Interviewer: The target is a rosid protein of the WD40-repeat-containing domain superfamily, possibly a single domain of it.

Target sequence: MRRGRDVLTQKDGRDPSHSGLKWSTKGKVENLAWDPHSEHSFVASLKDGTVKSFDIRAADLSPSFTFHANDGEVSSISYNIHAPNLLAMGSADESVKLWDLSNNQPSWIARHLPNAGIVFSVSFSADCPFLLDVGGSEGKLKVWDTLSDTGVSRRYGSNRP

Starting minibinder: SIEFVEKFLKSMSPEEKELFKKAVSIANKLGIDDKEEALELFREVLKRQGIEDDPDMQEFLEAMAEIYLEFAKRKKRKKRKKKKKR

Predicted complex (target, then binder):
Amino acid sequence: MRRGRDVLTQKDGRDPSHSGLKWSTKGKVENLAWDPHSEHSFVASLKDGTVKSFDIRAADLSPSFTFHANDGEVSSISYNIHAPNLLAMGSADESVKLWDLSNNQPSWIARHLPNAGIVFSVSFSADCPFLLDVGGSEGKLKVWDTLSDTGVSRRYGSNRP
Amino acid sequence: SIEFVEKFLKSMSPEEKELFKKAVSIANKLGIDDKEEALELFREVLKRQGIEDDPDMQEFLEAMAEIYLEFAKRKKRKKRKKKKKR
Repeated sequence: MRRGRDVLTQKDGRDPSHSGLKWSTKGKVENLAWDPHSEHSFVASLKDGTVKSFDIRAADLSPSFTFHANDGEVSSISYNIHAPNLLAMGSADESVKLWDLSNNQPSWIARHLPNAGIVFSVSFSADCPFLLDVGGSEGKLKVWDTLSDTGVSRRYGSNRP
Repeated sequence: SIEFVEKFLKSMSPEEKELFKKAVSIANKLGIDDKEEALELFREVLKRQGIEDDPDMQEFLEAMAEIYLEFAKRKKRKKRKKKKKR
């Protein structure tokens, strides 16, 4: 047995890596999250507000897509483990944005103001896939039912828990 | 040490080597220029693909993050010298 590393080798859909991992504050990358529907693909959000996607199987490791998601830092990202291509992201402007990453052509779905203050953390619930947990500077966990957004319900409404 | 890095590299499977080379390429495409950030990326890519992160692998990846940063610096210096000659 290799020394003490087994707890970090899980790859199931409840792995925190799908909810974005915070990186070094000195670096260019703010968050990195693996696509729960493509084990070889991930997105990285950069400090300038851009998001780049990579597929590690690709022969040319150019990003699968790049887009400008936010005018400033994206404080947190989370893939939806149930609905393919649905990505949530938090912002210091106190908003949460939802993006549809389908066909490597990211399109904006929604912007929501959860009344959580500066948003530090977003995470889709594993048990209730369209509920988004939002942590912010106000200190209390907020929950947003993303299916209440018409853009989400039109795209994913048949996937309701 | 360099001897450890060379020995460890020889012990890696072709799949491990290829995955590590891809992690380095991705680091370059992300513009990573910090040791800790490069190390985090190397670890994350390998871990996600099922490569065990034992102490010897940790030591190897840390040494490679140092080497990655040094090559990135040398590459910038060589470009500046070539540009001046033109």

Designer: All structures and binding outcomes here are computational estimates, and none has been measured.

Interviewer: What happens with isoleucine in place of the binder's Leu30, aspartate in place of Glu37 and arginine in place of Gly50?

Designer: The variant ranks far below the starting design, our baseline, and has no reliable pose. Leu30, in helix 2, rests against the target's Val29, Ala44, Lys52 and Phe54. Glu37, in helix 3, hydrogen-bonds to the target backbone at Lys28 and Val29, which a shorter aspartate might not reach. Gly50 is a loop residue without lasting contact. Any of these substitutions could be responsible.

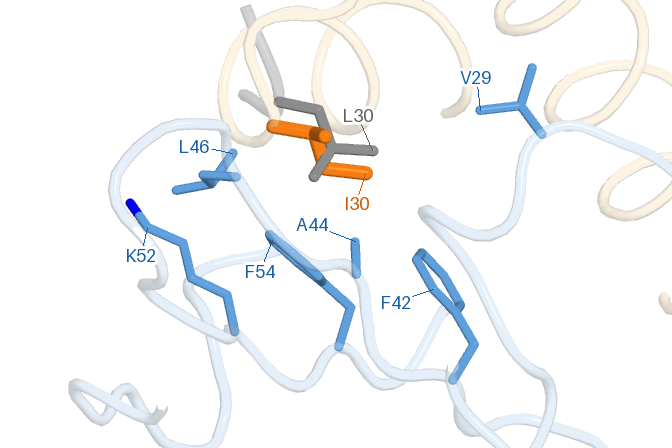
Isoleucine in place of Leu30 near target Val29, Ala44 and Phe54, with the old side chain gray, the new one orange and target residues blue. Here and below, any dashes link polar atoms that lie close in one sampled model; the discussion ignores those that don't recur across predictions.

Interviewer: And phenylalanine in place of the binder's Asp54?

Designer: A large predicted loss, with no dependable placement. Asp54 sits in a loop and forms a salt bridge with the target's Arg2. An uncharged ring cannot make that pairing and may also suit the loop poorly.

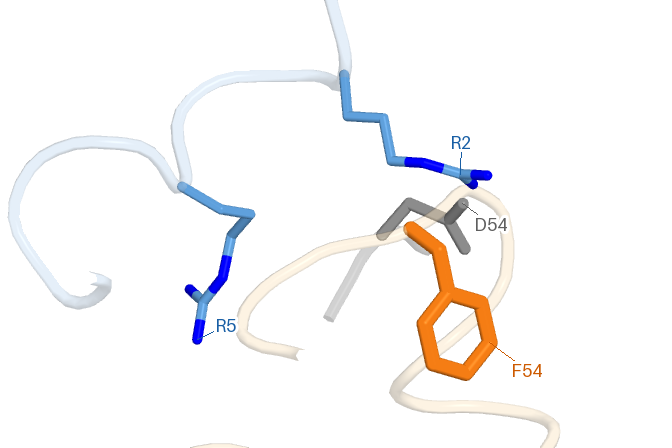
Phenylalanine in place of Asp54, overlaid on the earlier pose near target Arg2 and Arg5.

Interviewer: What about alanine in place of Ser25, with isoleucine in place of Leu30?

Designer: It is predicted to bind far more weakly, and its pose is uncertain. The binder's Ser25 only grazes the target's Leu61, so suspicion falls on Ile30, shared with the first variant. Isoleucine branches close to the backbone and may fit that hydrophobic patch badly, though it is never tested alone.

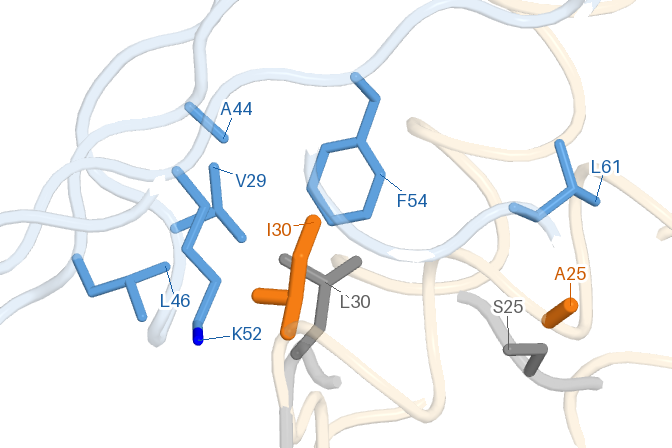
Isoleucine in place of Leu30 and alanine in place of Ser25, near target Val29, Phe54 and Leu61.

Interviewer: How does the binder fare with asparagine in place of Ser13 and arginine in place of Lys22?

Designer: It ranks higher and becomes the baseline. Lys22, in helix 2, lies against the target's Leu61 and hydrogen-bonds to the backbone of Ile56. Arginine keeps both and adds the backbone of Ala58, as its broad guanidinium group can donate in several directions. Loop position 13 makes no lasting contact either way, so arginine is the likelier, though unproven, cause.

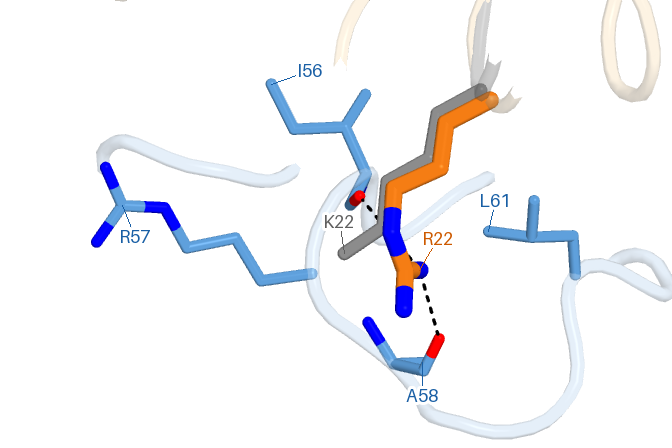
Arginine in place of Lys22, beside target Ile56, Arg57, Ala58 and Leu61.

Interviewer: Suppose helix 3 takes phenylalanine in place of Leu41 and histidine in place of Glu44?

Designer: That brings a large predicted loss. Phe41 trades leucine's contact with the target's Trp23 for Leu32, Trp34 and Phe42. His44 touches the target's Ser17 and Trp34 but lacks glutamate's hydrogen bond to Trp34. The binder shifts, and its Lys29 leaves the target's Phe54, so the rings may be accommodated at the expense of helix 2.

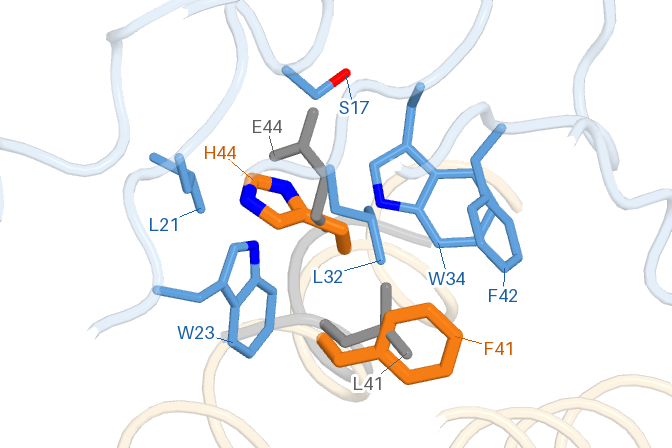
Phenylalanine in place of Leu41 and histidine in place of Glu44, with the old binder overlaid on the new pose near target Trp23, Leu32 and Trp34.

Interviewer: And histidine in place of Glu44 alone?

Designer: This variant ranks lower. His44 keeps the hydrogen bond to the target's Trp34 and adds contact with Trp23, while the binder's Gln49 loses its bond to the target's Arg57. These small differences don't clearly explain the loss.

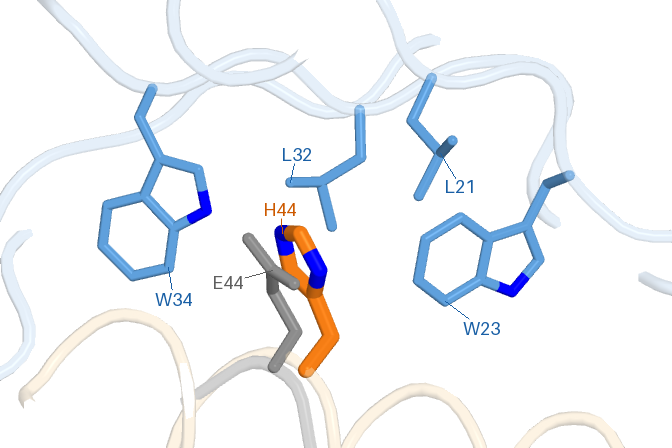
Histidine in place of Glu44, near target Leu21, Trp23 and Trp34.

Interviewer: What does glutamine in place of the binder's Phe60 do?

Designer: The ranking hardly moves, and the baseline stays. Neither side chain at this helix 4 position engages the target.

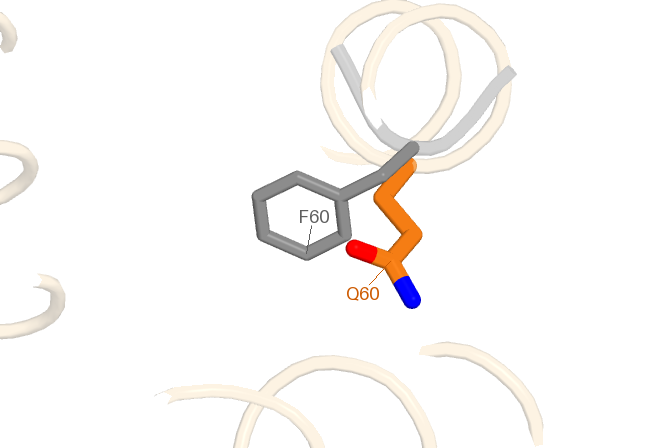
Glutamine in place of Phe60, with no target residue close enough to draw.

Interviewer: How about alanine in place of Glu40, asparagine in place of Arg48 and proline in place of Gln49?

Designer: Predicted binding is much weaker, with no trustworthy pose. All three positions contact the target from helix 3: Glu40 meets Trp23, Arg48 lies on Trp34 and bonds to the Glu39 backbone, and Gln49 bonds to His40 and Arg57. Shorter side chains could forfeit these contacts, and proline could distort the helix.

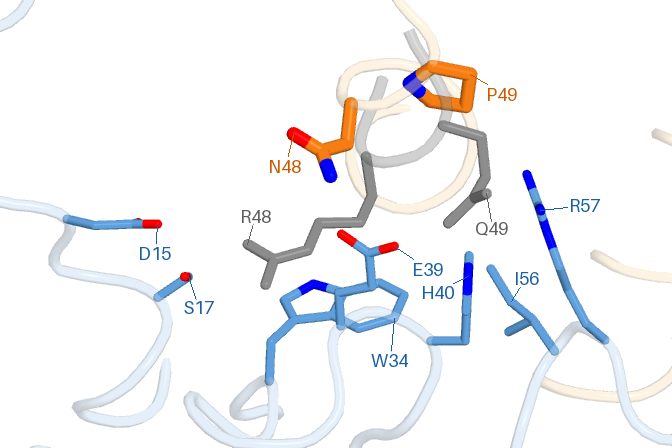
Asparagine in place of Arg48 and proline in place of Gln49, overlaid on the earlier pose near target Trp34, Glu39 and His40.

Interviewer: What comes of leucine in place of Ala23, asparagine in place of Lys29 and phenylalanine in place of Leu41?

Designer: A predicted gain, and all three carry forward. The binder's Lys29 lay along the target's Phe54, Leu61 and Ser62. Asn29 keeps Phe54, meets Pro63 and hydrogen-bonds to the target's Lys52, which may prefer a neutral amide to another positive charge. Phe41 retains the target's Trp23 and extends to Leu32 and Phe42, a hydrophobic surface suited to a ring. Leu23, in helix 2, makes no persistent contact. The credit can't be divided among them.

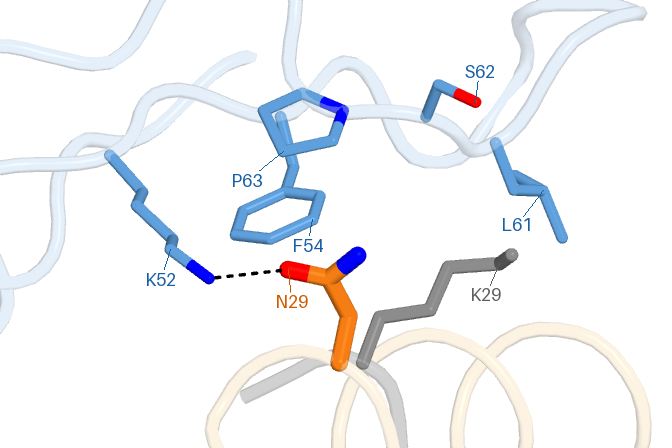
Asparagine in place of Lys29, near target Lys52, Phe54 and Pro63.

Interviewer: And histidine in place of Glu44, glutamine in place of Arg48 and valine in place of Ile51?

Designer: It ranks about level, so the baseline holds. The pose moves, and His44 adds the target's Trp23 and Leu32 to glutamate's contacts. Gln48 stays on the target's Trp34 but loses arginine's bonds to Ser17 and the Glu39 backbone. Loop position 51 gives up only a faint touch on the target's Arg2. Gains and losses may cancel.

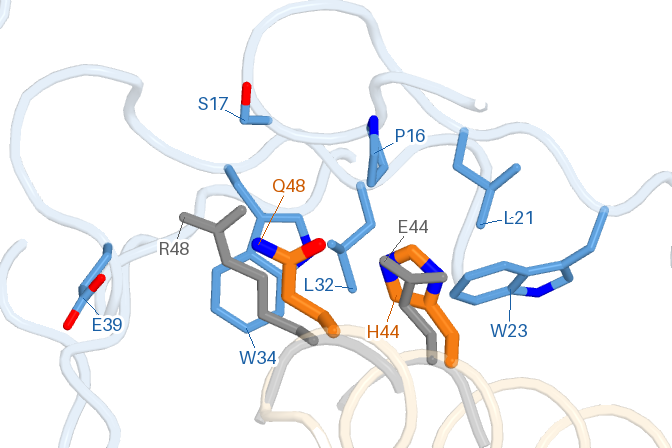
Glutamine in place of Arg48 and histidine in place of Glu44, near target Ser17, Trp34 and Glu39.

Interviewer: What about valine in place of Glu15, methionine in place of Ile26 and tyrosine in place of Asp54?

Designer: This variant ranks far lower. In helix 2, Ile26 rests on the target's Phe54 and Ile56, while the more flexible methionine keeps only Ile56. The binder moves, and Asn29 loses its bonds to the target's Lys52. Binder positions 15 and 54 have no lasting contact in either design, although a ring at 54 might again disturb the loop.

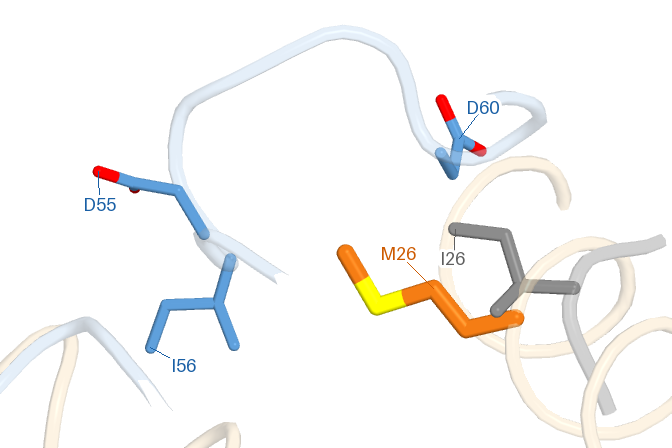
Methionine in place of Ile26, with the old binder overlaid on the new pose near target Asp55, Ile56 and Asp60.

Interviewer: Take phenylalanine in place of Arg22, isoleucine in place of Arg48 and threonine in place of Lys76. What follows?

Designer: A large predicted loss, without a credible pose. Both binder arginines donate hydrogen bonds to the target's backbone, which these hydrophobic side chains cannot do. Removing Lys76, in helix 4, might ease repulsion from the target's Lys28, but no benefit shows.

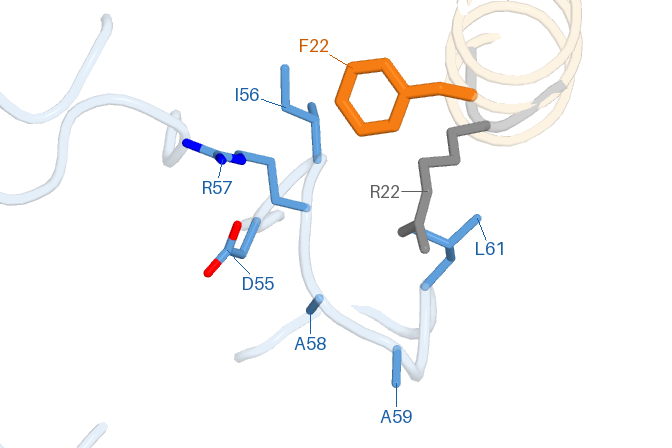
Phenylalanine in place of Arg22, overlaid on the earlier pose near target Ile56, Ala58 and Leu61.

Interviewer: What does histidine in place of Glu44 do alone on the current baseline?

Designer: It is predicted to bind more tightly and becomes the baseline. Histidine keeps glutamate's contacts with the target's Leu21 and Trp34, including the hydrogen bond, and adds Ser17 and Gly20. The binder's Glu36 and Glu37 gain the target's Thr25, although Gln49 loses His40 and Ile56. Since the same substitution ranked lower earlier, its value seems to depend on the binder having Leu23, Asn29, Phe41 or some combination.

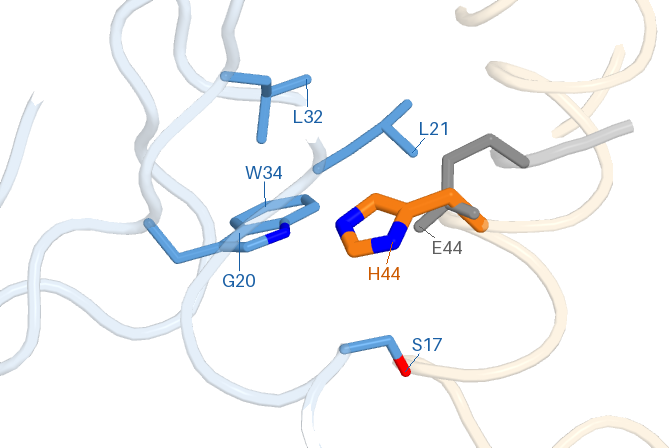
Histidine in place of Glu44, beside target Ser17, Gly20, Leu21 and Trp34.

Interviewer: And glutamine in place of Arg48, with lysine in place of Glu52?

Designer: That ranks lower. The binder's Arg48 now bonds to the target's backbone at His18 and Glu39, whereas the shorter glutamine keeps only the Trp34 contact, and the pose shifts. Lys52, in a binder loop, also loses glutamate's glancing contact with the target's Arg3 and Gly4.

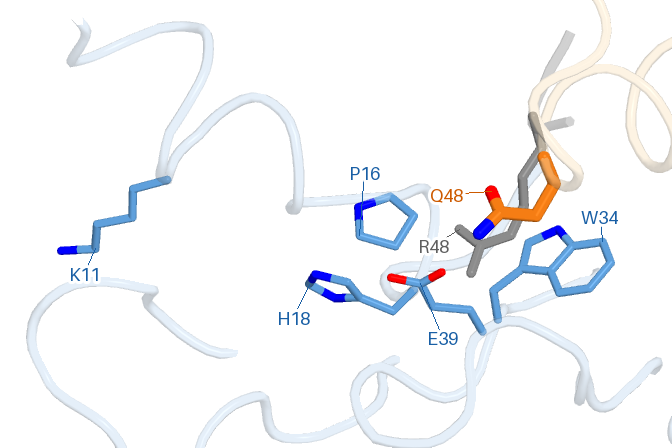
Glutamine in place of Arg48, near target His18, Trp34 and Glu39.

Interviewer: What if glutamine in place of Arg48 comes with alanine in place of Lys82?

Designer: Predicted binding is weaker. Position 82, in helix 4, has no stable contact either way. Gln48 misses the same backbone bonds, the binder shifts, and its Glu37 leaves the target's Trp23.

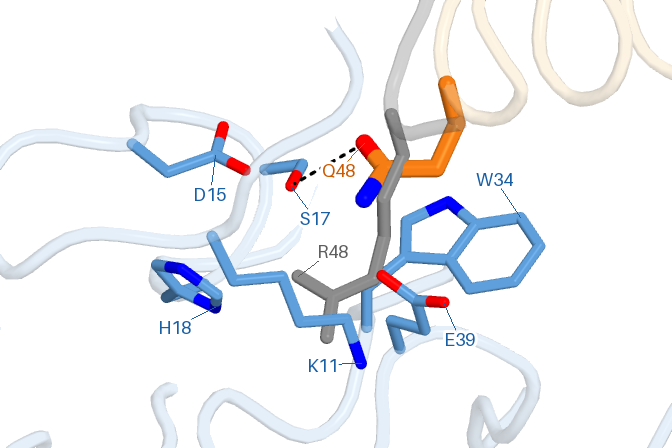
Glutamine in place of Arg48, near target Ser17, His18, Trp34 and Glu39.

Interviewer: And glutamine in place of Arg48, with arginine in place of Glu62?

Designer: Another predicted loss. Position 62, also in helix 4, stays clear of the target, while Gln48 again lacks the backbone bonds and the binder's Glu36 leaves the target's Thr25. The same outcome with different partner substitutions points to losing Arg48 as the cause.

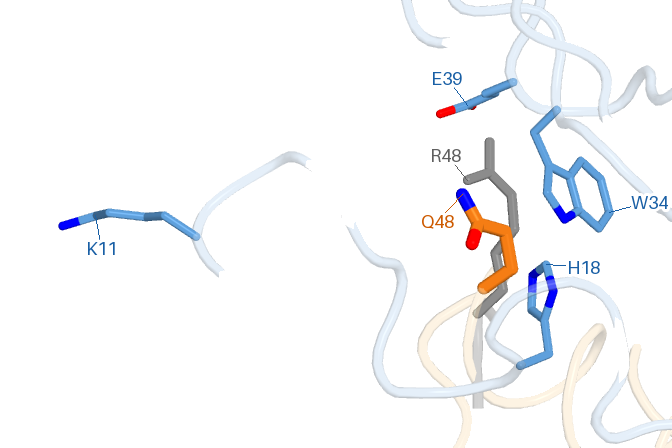
Glutamine in place of Arg48, near target Lys11, His18, Trp34 and Glu39.

Interviewer: What about methionine in place of the binder's Lys7?

Designer: Predicted binding is essentially unchanged, and it isn't kept. This helix 1 position doesn't engage the target, and His44 losing the target's Ser17 has no evident cost.

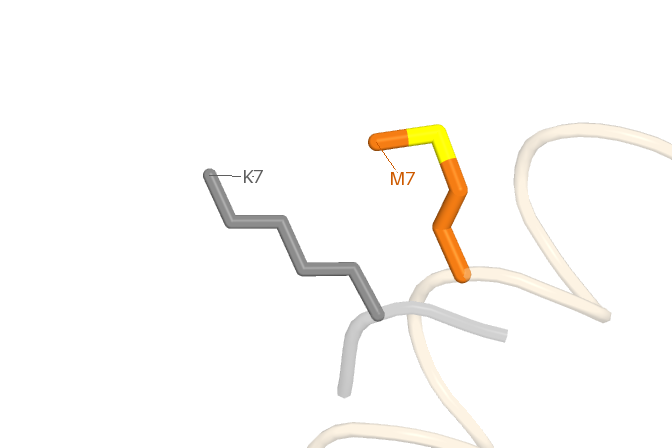
Methionine in place of Lys7, with no target residue close enough to draw.

Interviewer: Which design ranks highest overall?

Designer: The one carrying Asn13, Arg22, Leu23, Asn29, Phe41 and His44. It ranks far above the start, with a confidently predicted interface.

Final sequence: SIEFVEKFLKSMNPEEKELFKRLVSIANNLGIDDKEEALEFFRHVLKRQGIEDDPDMQEFLEAMAEIYLEFAKRKKRKKRKKKKKR

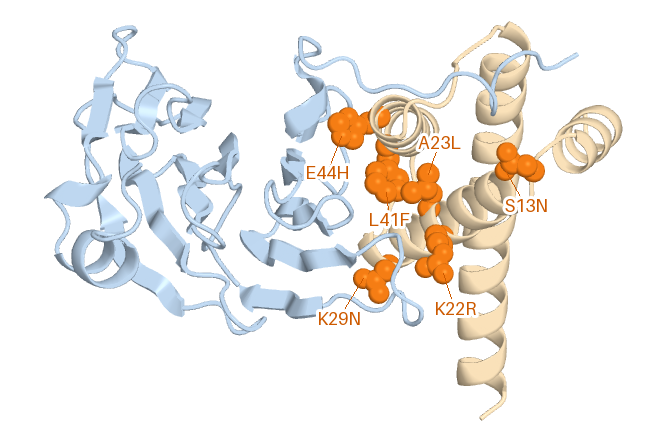
The final complex, with the target pale blue, the binder pale orange and side chains that differ from the start as orange spheres.

Interviewer: What does this target want from a binder?

Designer: The predictions favor an interface carried by helices 2 and 3, with hydrophobic contacts flanked by hydrogen bonds. In helix 2, that means Ile26 and Leu30 against the target's Phe54, Asn29 bonding to its Lys52, and Arg22 reaching its backbone from Ile56 to Ala58.

In helix 3, they favor Glu37 and Glu40 bonding to the target backbone between Trp23 and Val29, and Phe41 against its Trp23, Leu32 and Phe42. His44 suits the target's Trp34, but is favored only alongside the other retained substitutions. Position 48 appears to need arginine's long reach to the target backbone at His18 and Glu39.

The predictions argue against shortening Arg48 or putting a ring at binder position 54. Isoleucine at 30, methionine at 26, proline at 49 and hydrophobic replacements for Arg22 or Arg48 are also suspect, though seen only in combinations. Substitutions away from the interface, at 7 and 60, offer no predicted gain.